Researcher: The target is a DUF4286 family protein from Sphingobacteriaceae, possibly one domain of it.
Target sequence: MLLYNVTVIVNEAIEDAWLAWIKNEHIPEVMSAGAFVSQRLLKVLNSPNEGVTYCLQYIADSQNAINHYSLTFEQEHLAQHYQNFGQGVALFNTLMEFIDHQ
Starting nanobody sequence: QVQLVESGGGLVQPGGSLRLSCAASRSISSSYPVGWYRQAPGKERESVASHFSNGFIYYADSVKGRFTISRDNAKNTVYLQMNSLKPEDTAVYYCTTIEAATIRQSWGQGTQVTVSS

The two are predicted to dock like this:
């Protein structure tokens, strides 16, 4: 299983608006792409970063699902953060594999 | 923790060009994300361009068509080519990355760009 993680560092001034958008609009759209079997929205506690750090975690069953997502949807979905919140967000993506999980 | 050092800033006339460099303290994979941000006096830091790990590049509308981000992995360096510079581009420019394992964002100390006649 693979973990597609998007780290978002959010300015405190726009945090509430970003959370509302992420939960009600963005996450549902990402999940509707059909590449992911589950998702988690996590707040990073005790982060050394300025602002507030969140992790958007999407779990996929295969590299093929990730490859399809990346070719078809990922660019548009990442751009939406900047298009809606431009000056208030910094985004980074990371792909990880579960080596062990329960 | 990776350390980043920006260079290549300076004073330039409107319409001129500069190339900024962001050198990393250690070799980082060709897929690590890099962002360029700027901060003018009295303003919040704003996104200029971002190079995502999968090769996607985002440009802010204010710089699209004028700025180009690129990377040279052999030198552990990311560039921002800035053309057709305007007084509004005057700011301190920072590069940034994130270490995936620690979720720690790293920033350079910045390089000043001044666009003035």
């Amino acid at each position: 299983m693979l973990l597609y993680n998007v780290t978002v560092i959010v300015n405190e001034a726009i945090e509430d608006a970003w959370l509302a958008w992420i939960k009600n609009e963005h996450i549902p759209e990402v999940m509707s792409a059909g590449a992911f079997v589950s998702q988690r929205l996590l707040k990073v506690l005790n982060s050394p970063n300025e602002g507030v750090t969140y992790c958007l975690q999407y779990i996929a069953d295969s590299q093929n699902a990730i490859n399809h997502y990346s070719l078809t949807f990922e660019q548009e979905h990442l751009a939406q953060h900047y298009q809606n919140f431009g000056q208030g967000v910094a985004l980074f993506n990371t792909l990880m594999e579960f080596i062990d999980h329960q | 923790q990776v350390q980043l050092v920006e260079s290549g800033g300076g004073l330039v006339q409107p319409g001129g060009s500069l190339r900024l460099s962001c050198a990393a303290s250690r070799s980082i994979s060709s897929s690590y994300p890099v962002g360029w941000y700027r901060q003018a006096p009295g303003k919040e830091r704003e996104s200029v361009a971002s190079h995502f790990s999968n090769g996607f590049i985002y440009y802010a509308d204010s710089v699209k068509g004028r700025f180009t981000i690129s990377r040279d992995n052999a030198k552990n360096t990311v560039y921002l080519q800035m053309n057709s510079l305007k007084p509004e581009d005057t700011a301190v420019y920072y590069c940034t990355t994130i270490e995936a394992a620690t979720i720690r964002q790293s920033w350079g100390q910045g390089t000043q760009v001044t666009v003035s006649s």
Every structure and binding effect discussed here is a computational estimate, and only experiments could confirm it. Trial 1 is Y58M, in CDR2. How does it fare?

Modeller: Y58M is predicted to be deleterious, so the starting nanobody stays the working design. Counting sequentially along each chain, the binder's Tyr58 packs against the target's Tyr82, on a helix. With Met58 the modelled pose is too uncertain to read contacts from. One possible reason is that methionine's flexible chain costs more to hold still.

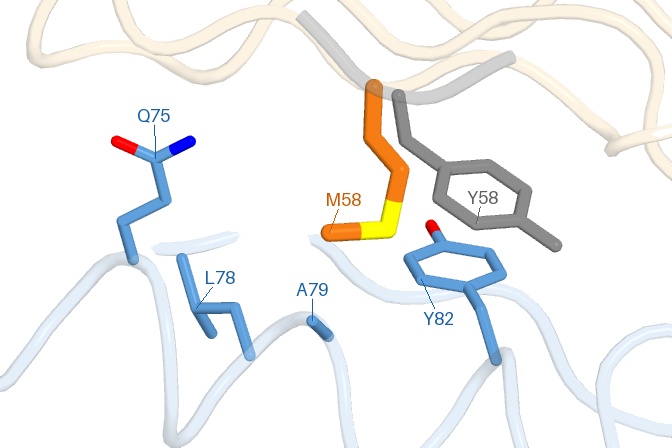
Y58M: old side chain gray, new one orange, and the target's Gln75, Leu78, Ala79 and Tyr82 blue. Here and below, any dashes link polar atoms that lie close in one sampled model; only those that persist from model to model count as bonds in the text.

Researcher: Trial 2 pairs two CDR2 swaps, S53G and Y58E. What happens?

Modeller: The pair is predicted to be strongly deleterious, and the working design is unchanged. Before the swaps, the binder's Ser53 hydrogen-bonds to the target's Asn93 through both backbone and side chain, while Tyr58 packs on the target's Tyr82. The new pose can't be trusted in detail. Gly53 has no side chain to bond with and Glu58 brings a charge to an aromatic contact; either could hurt, and the trial can't separate them.

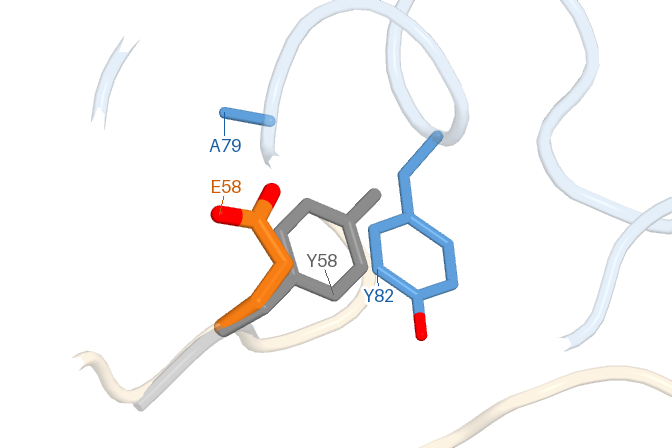
Y58E, laid onto the earlier design's pose, with the target's Ala79 and Tyr82.

Researcher: Trial 3 is F56K with Y58W, again both in CDR2. What is the verdict?

Modeller: Strongly deleterious, by prediction, so neither swap is kept. The binder's Phe56 starts out packed on the target's Gln75 and Leu78, beside Tyr58 on the target's Tyr82. No dependable contacts emerge for the new pair. Lysine replaces a greasy ring with a charged chain, which probably suits Leu78 poorly, but the share owed to Trp58 is unknown.

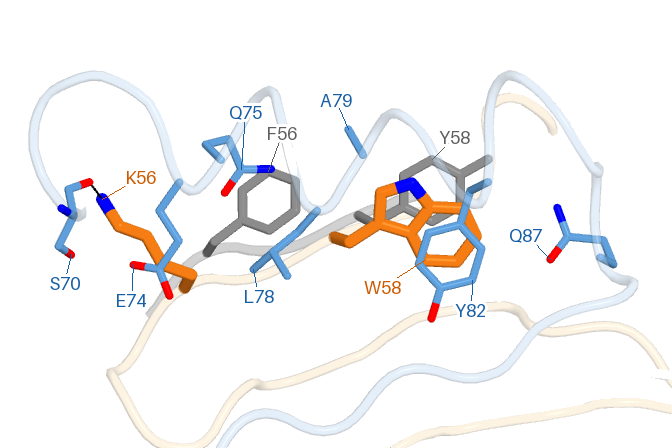
F56K and Y58W, with the target's Ser70, Glu74, Gln75, Leu78, Ala79, Tyr82 and Gln87.

Researcher: Trial 4 keeps both positions aromatic: F56Y and Y58F. Does that matter?

Modeller: This combination is still predicted to be deleterious, and the working design stands. In effect, a hydroxyl is added at 56 and removed at 58. The original rings touch the target's Gln75 and Leu78 (from Phe56) and Tyr82 (from Tyr58); the replacements have no clearly modelled position. The added polarity at 56 may be unwelcome near Leu78, though the two swaps are not separated here.

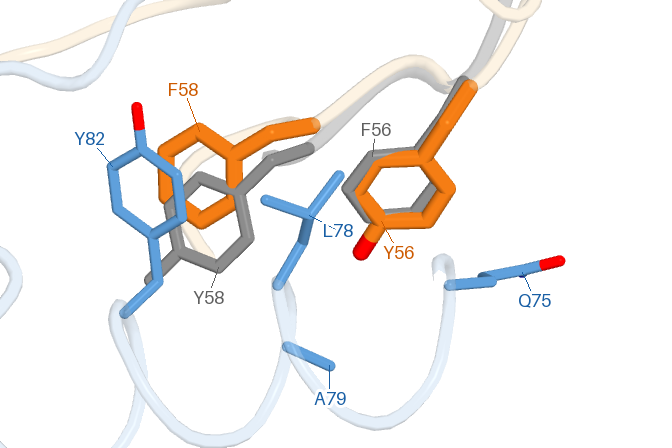
F56Y and Y58F, with the target's Gln75, Leu78, Ala79 and Tyr82.

Researcher: Trial 5 joins S50W in CDR2 to R104M in CDR3. What do the predictions say?

Modeller: They call the pair deleterious, and it is not carried forward. The binder's Ser50 hydrogen-bonds to the target's Tyr82, and its Arg104 packs on the target's Pro48, in a loop. Neither new side chain is placed reliably. Tryptophan is far bulkier than serine and may not fit, but Met104 could also contribute.

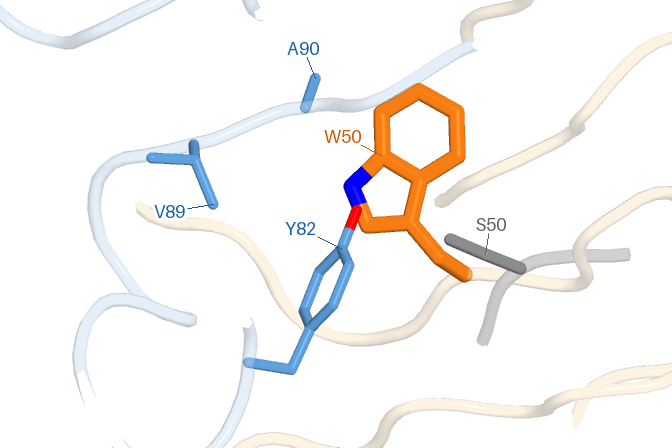
S50W, with the target's Tyr82, Val89 and Ala90.

Researcher: Trial 6 returns to position 58 alone, with Y58I. How does isoleucine do?

Modeller: Y58I is predicted to be neutral, and the working design keeps Tyr58. Where the tyrosine packs on the target's Tyr82, Ile58 packs on Tyr82 and also on the target's Leu78 and Ala79. A compact greasy side chain seems able to stand in for the ring on this nonpolar patch.

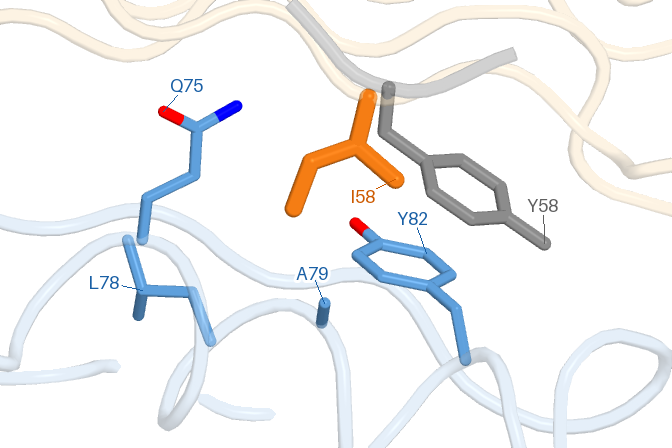
Y58I, with the target's Gln75, Leu78, Ala79 and Tyr82.

Researcher: Trial 7 moves to CDR3, with Q105R. What changes?

Modeller: The swap is predicted to be strongly deleterious, so Gln105 stays. That glutamine packs on the target's Ile9, in a strand, while its backbone hydrogen-bonds to the target's Asn49. The arginine version gives no pose worth interpreting. A likely problem is the positive charge arriving beside nonpolar Ile9.

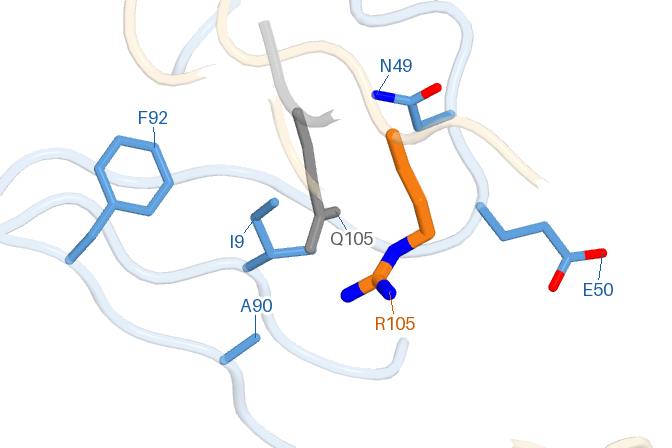
Q105R, with the target's Ile9, Asn49, Glu50, Ala90 and Phe92.

Researcher: Trial 8 is I103S, also in CDR3. And here?

Modeller: I103S is predicted to be beneficial and becomes the working design. The binder's Ile103 packs on the target's Thr7; Ser103 packs on the target's Val44 instead, and the backbone hydrogen bond to Asn49 survives. Elsewhere, contacts are traded: the binder's Ser47 gains a backbone hydrogen bond to the target's Gln87, while Ser50 loses its bond to Tyr82. Perhaps a smaller, more polar side chain suits this spot, but the contacts alone don't settle it.

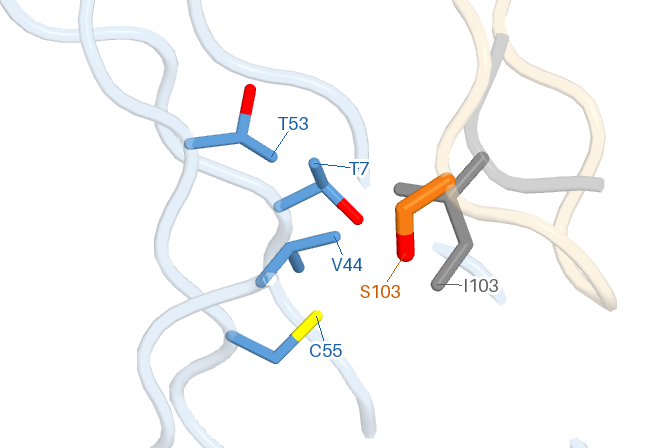
I103S, with the target's Thr7, Val44, Thr53 and Cys55.

Researcher: Trial 9 is Q105M, on that new background. What is its effect?

Modeller: It is predicted to be deleterious, and Gln105 remains. Oddly, Met105 keeps everything the glutamine had: packing on the target's Ile9 and Phe92, and the backbone hydrogen bond to Asn49. The binder's Tyr37 even gains packing on the target's Ala90. The listed contacts therefore don't explain the loss; the missing polar amide is one candidate.

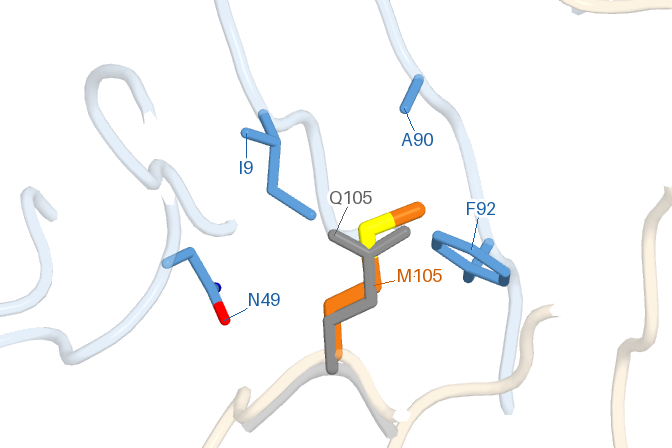
Q105M, with the target's Ile9, Asn49, Ala90 and Phe92.

Researcher: Trial 10 trims position 103 further, with S103G. Does it hold up?

Modeller: S103G is predicted to be deleterious, so Ser103 is retained. The backbone hydrogen bond to the target's Asn49 persists, but packing on Val44 goes, as does the binder's Gln105 packing on the target's Phe92. Glycine offers no side chain and makes the loop more flexible, which may be the cost.

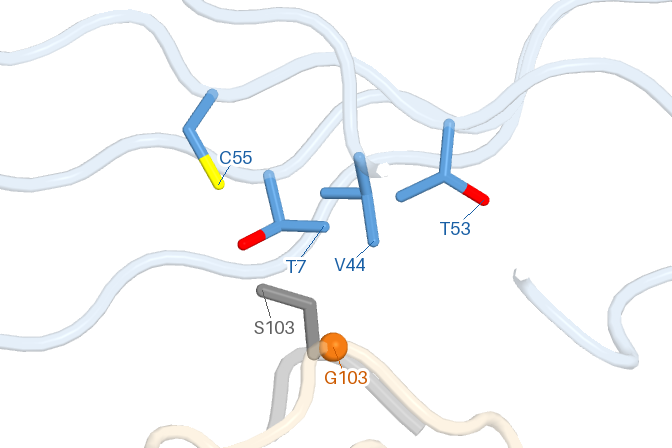
S103G, with the target's Thr7, Val44, Thr53 and Cys55.

Researcher: Trial 11 makes two CDR1 swaps, S31Q and P33G. What comes of them?

Modeller: Together they are predicted to be beneficial, and both enter the working design. The binder's Pro33 packs on the target's Phe92 and Asn93, whereas Gly33 only approaches Phe92. Residue 31 makes slight contact either way, near Asn93 as serine and near Phe92 and Thr94 as glutamine. Meanwhile the binder's Tyr37 gains a hydrogen bond to the backbone of the target's Val89 and packing on Ala90. Losing bulk at 33 may let neighbours settle closer, but the credit can't be divided.

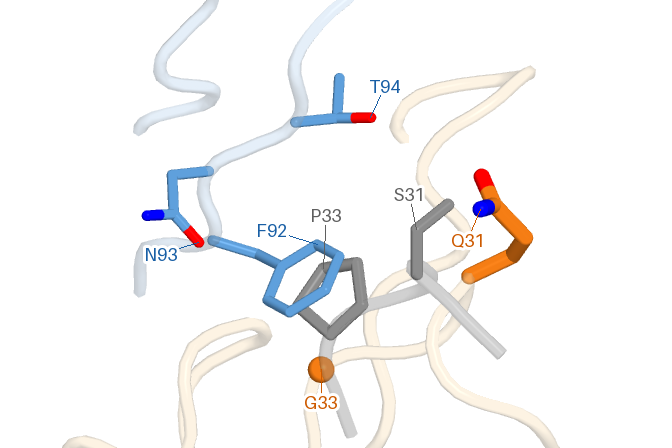
S31Q and P33G, with the target's Phe92, Asn93 and Thr94.

Researcher: Trial 12 tests Y58F by itself. What does removing the hydroxyl do?

Modeller: Nothing much: Y58F is predicted to be neutral, and Tyr58 is kept. Both rings pack on the target's Tyr82, so the hydroxyl appears dispensable. That throws some suspicion on F56Y in the earlier pairing, although the background has since changed.

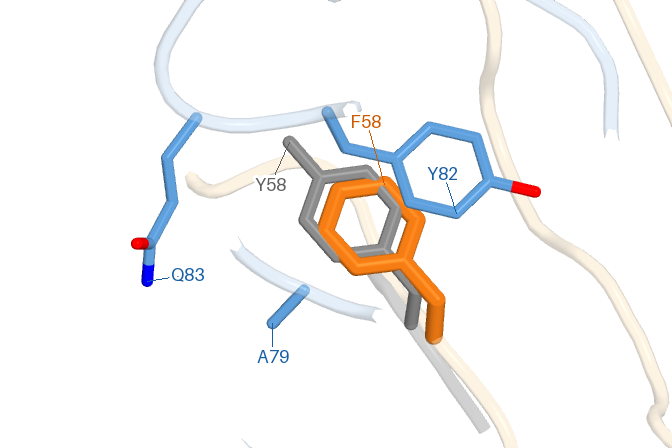
Y58F, with the target's Ala79, Tyr82 and Gln83.

Researcher: Trial 13 is F56W, in CDR2. How does the larger ring do?

Modeller: F56W is predicted to be beneficial and joins the working design. The binder's Phe56 currently packs on the target's Glu74 and Gln75. Trp56 packs on Gln75, Leu78 and Ala79, and adds a hydrogen bond to Gln75. A broad, mostly nonpolar ring that can also hydrogen-bond seems well matched to this mixed helix surface.

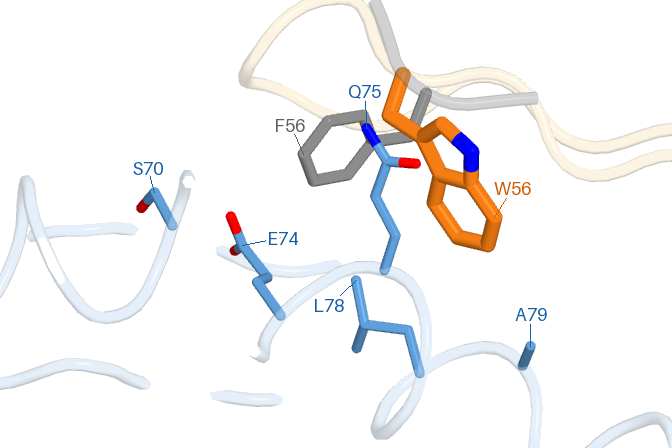
F56W, with the target's Ser70, Glu74, Gln75, Leu78 and Ala79.

Researcher: Trial 14 is F52Y, nearby in CDR2. What does an added hydroxyl do there?

Modeller: It is predicted to be strongly deleterious, so Phe52 stays. The phenylalanine packs on the target's Leu78, Tyr82, Leu91, Phe92 and Asn93; Tyr52 keeps the first three and loses Phe92 and Asn93. The extra polar group probably sits poorly in such greasy surroundings.

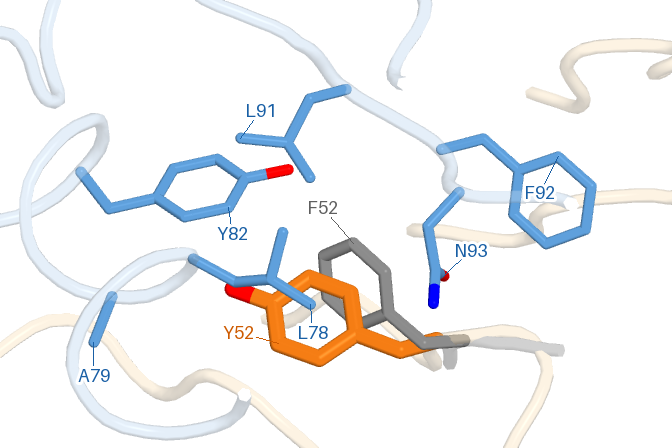
F52Y, with the target's Leu78, Ala79, Tyr82, Leu91, Phe92 and Asn93.

Researcher: Trial 15 is N54H, also in CDR2. Is there an effect?

Modeller: The swap is predicted to be neutral, and Asn54 is retained. Asparagine's hydrogen bond to the target's Glu74 disappears, leaving His54 with only light contact to Ser70, Glu74 and Asn93. That bond may therefore contribute little to predicted binding.

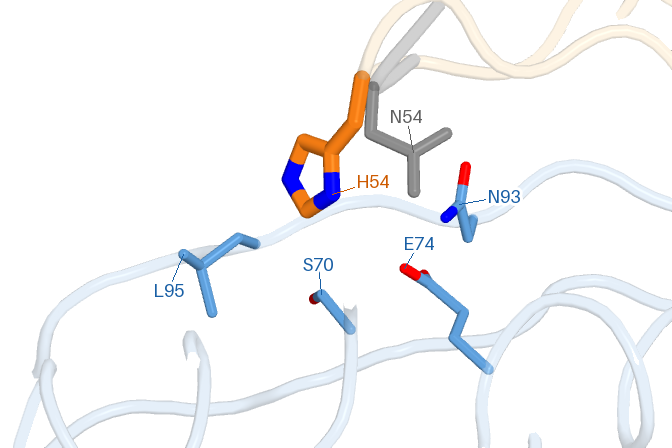
N54H, with the target's Ser70, Glu74, Asn93 and Leu95.

Researcher: Trial 16 is I98F, in CDR3. What does the ring bring?

Modeller: I98F is predicted to be deleterious, and Ile98 is kept. Both side chains pack on the target's Ile9, Ala90, Leu91 and Phe92, but with Phe98 the binder's Ser53 loses its packing on Asn93. The larger ring may crowd its surroundings.

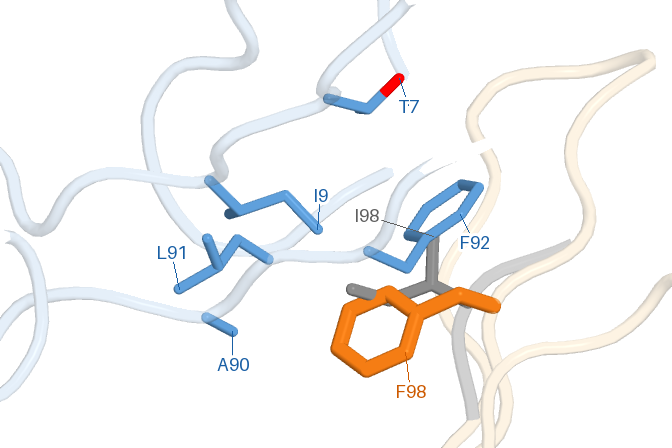
I98F, with the target's Thr7, Ile9, Ala90, Leu91 and Phe92.

Researcher: Trial 17 combines G33L in CDR1 with S103P in CDR3. Where does that land?

Modeller: The pair is predicted to be strongly deleterious, and neither is adopted. Gly33 sits lightly near the target's Phe92, while Ser103 hydrogen-bonds to the target's Thr7 and, through its backbone, to Asn49. The replacements lack a clear modelled arrangement. Leu33 restores bulk and Pro103 lacks the hydroxyl; either might be at fault.

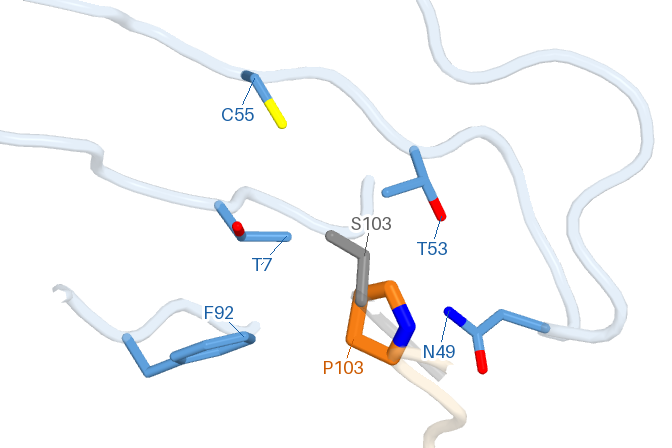
S103P, with the target's Thr7, Asn49, Thr53, Cys55 and Phe92.

Researcher: Which design is best overall, then?

Modeller: The working design after F56W, carrying S31Q, P33G, F56W and I103S. It is predicted to be far better than the start, with moderate confidence in its modelled interface.
Final sequence: QVQLVESGGGLVQPGGSLRLSCAASRSISSQYGVGWYRQAPGKERESVASHFSNGWIYYADSVKGRFTISRDNAKNTVYLQMNSLKPEDTAVYYCTTIEAATSRQSWGQGTQVTVSS

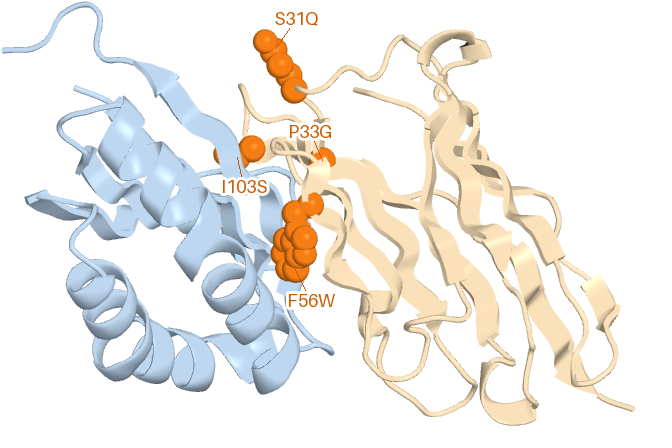
The whole final complex, target pale blue and binder pale orange, with side chains that differ from the start as orange spheres.

Researcher: What does this target want from a binder?

Modeller: The predictions favor a greasy core with selective polar contacts around it. In CDR2, Phe52 belongs against the target's Leu78, Tyr82, Leu91 and Phe92, without an added hydroxyl. Position 56 favors tryptophan over phenylalanine; lysine and tyrosine both appeared in losing pairs, so they look doubtful rather than excluded. Position 58 accepts tyrosine, phenylalanine or isoleucine, but not methionine. Ser53 bonds to the target's Asn93 and seems worth keeping, though only a paired swap tested it, while position 54 tolerates change.

In CDR3, isoleucine at 98 is preferred to phenylalanine, and glutamine at 105 to arginine or methionine. Serine at 103 does better than isoleucine or glycine, with proline doubtful because it was tested only in a pair. In CDR1, glycine at 33 looks favorable alongside Gln31, but their effects remain entangled. Above all, avoid placing charge or extra polarity against the greasy core, and don't assume that preserved contacts mean preserved predicted binding: Q105M keeps its contacts and still loses.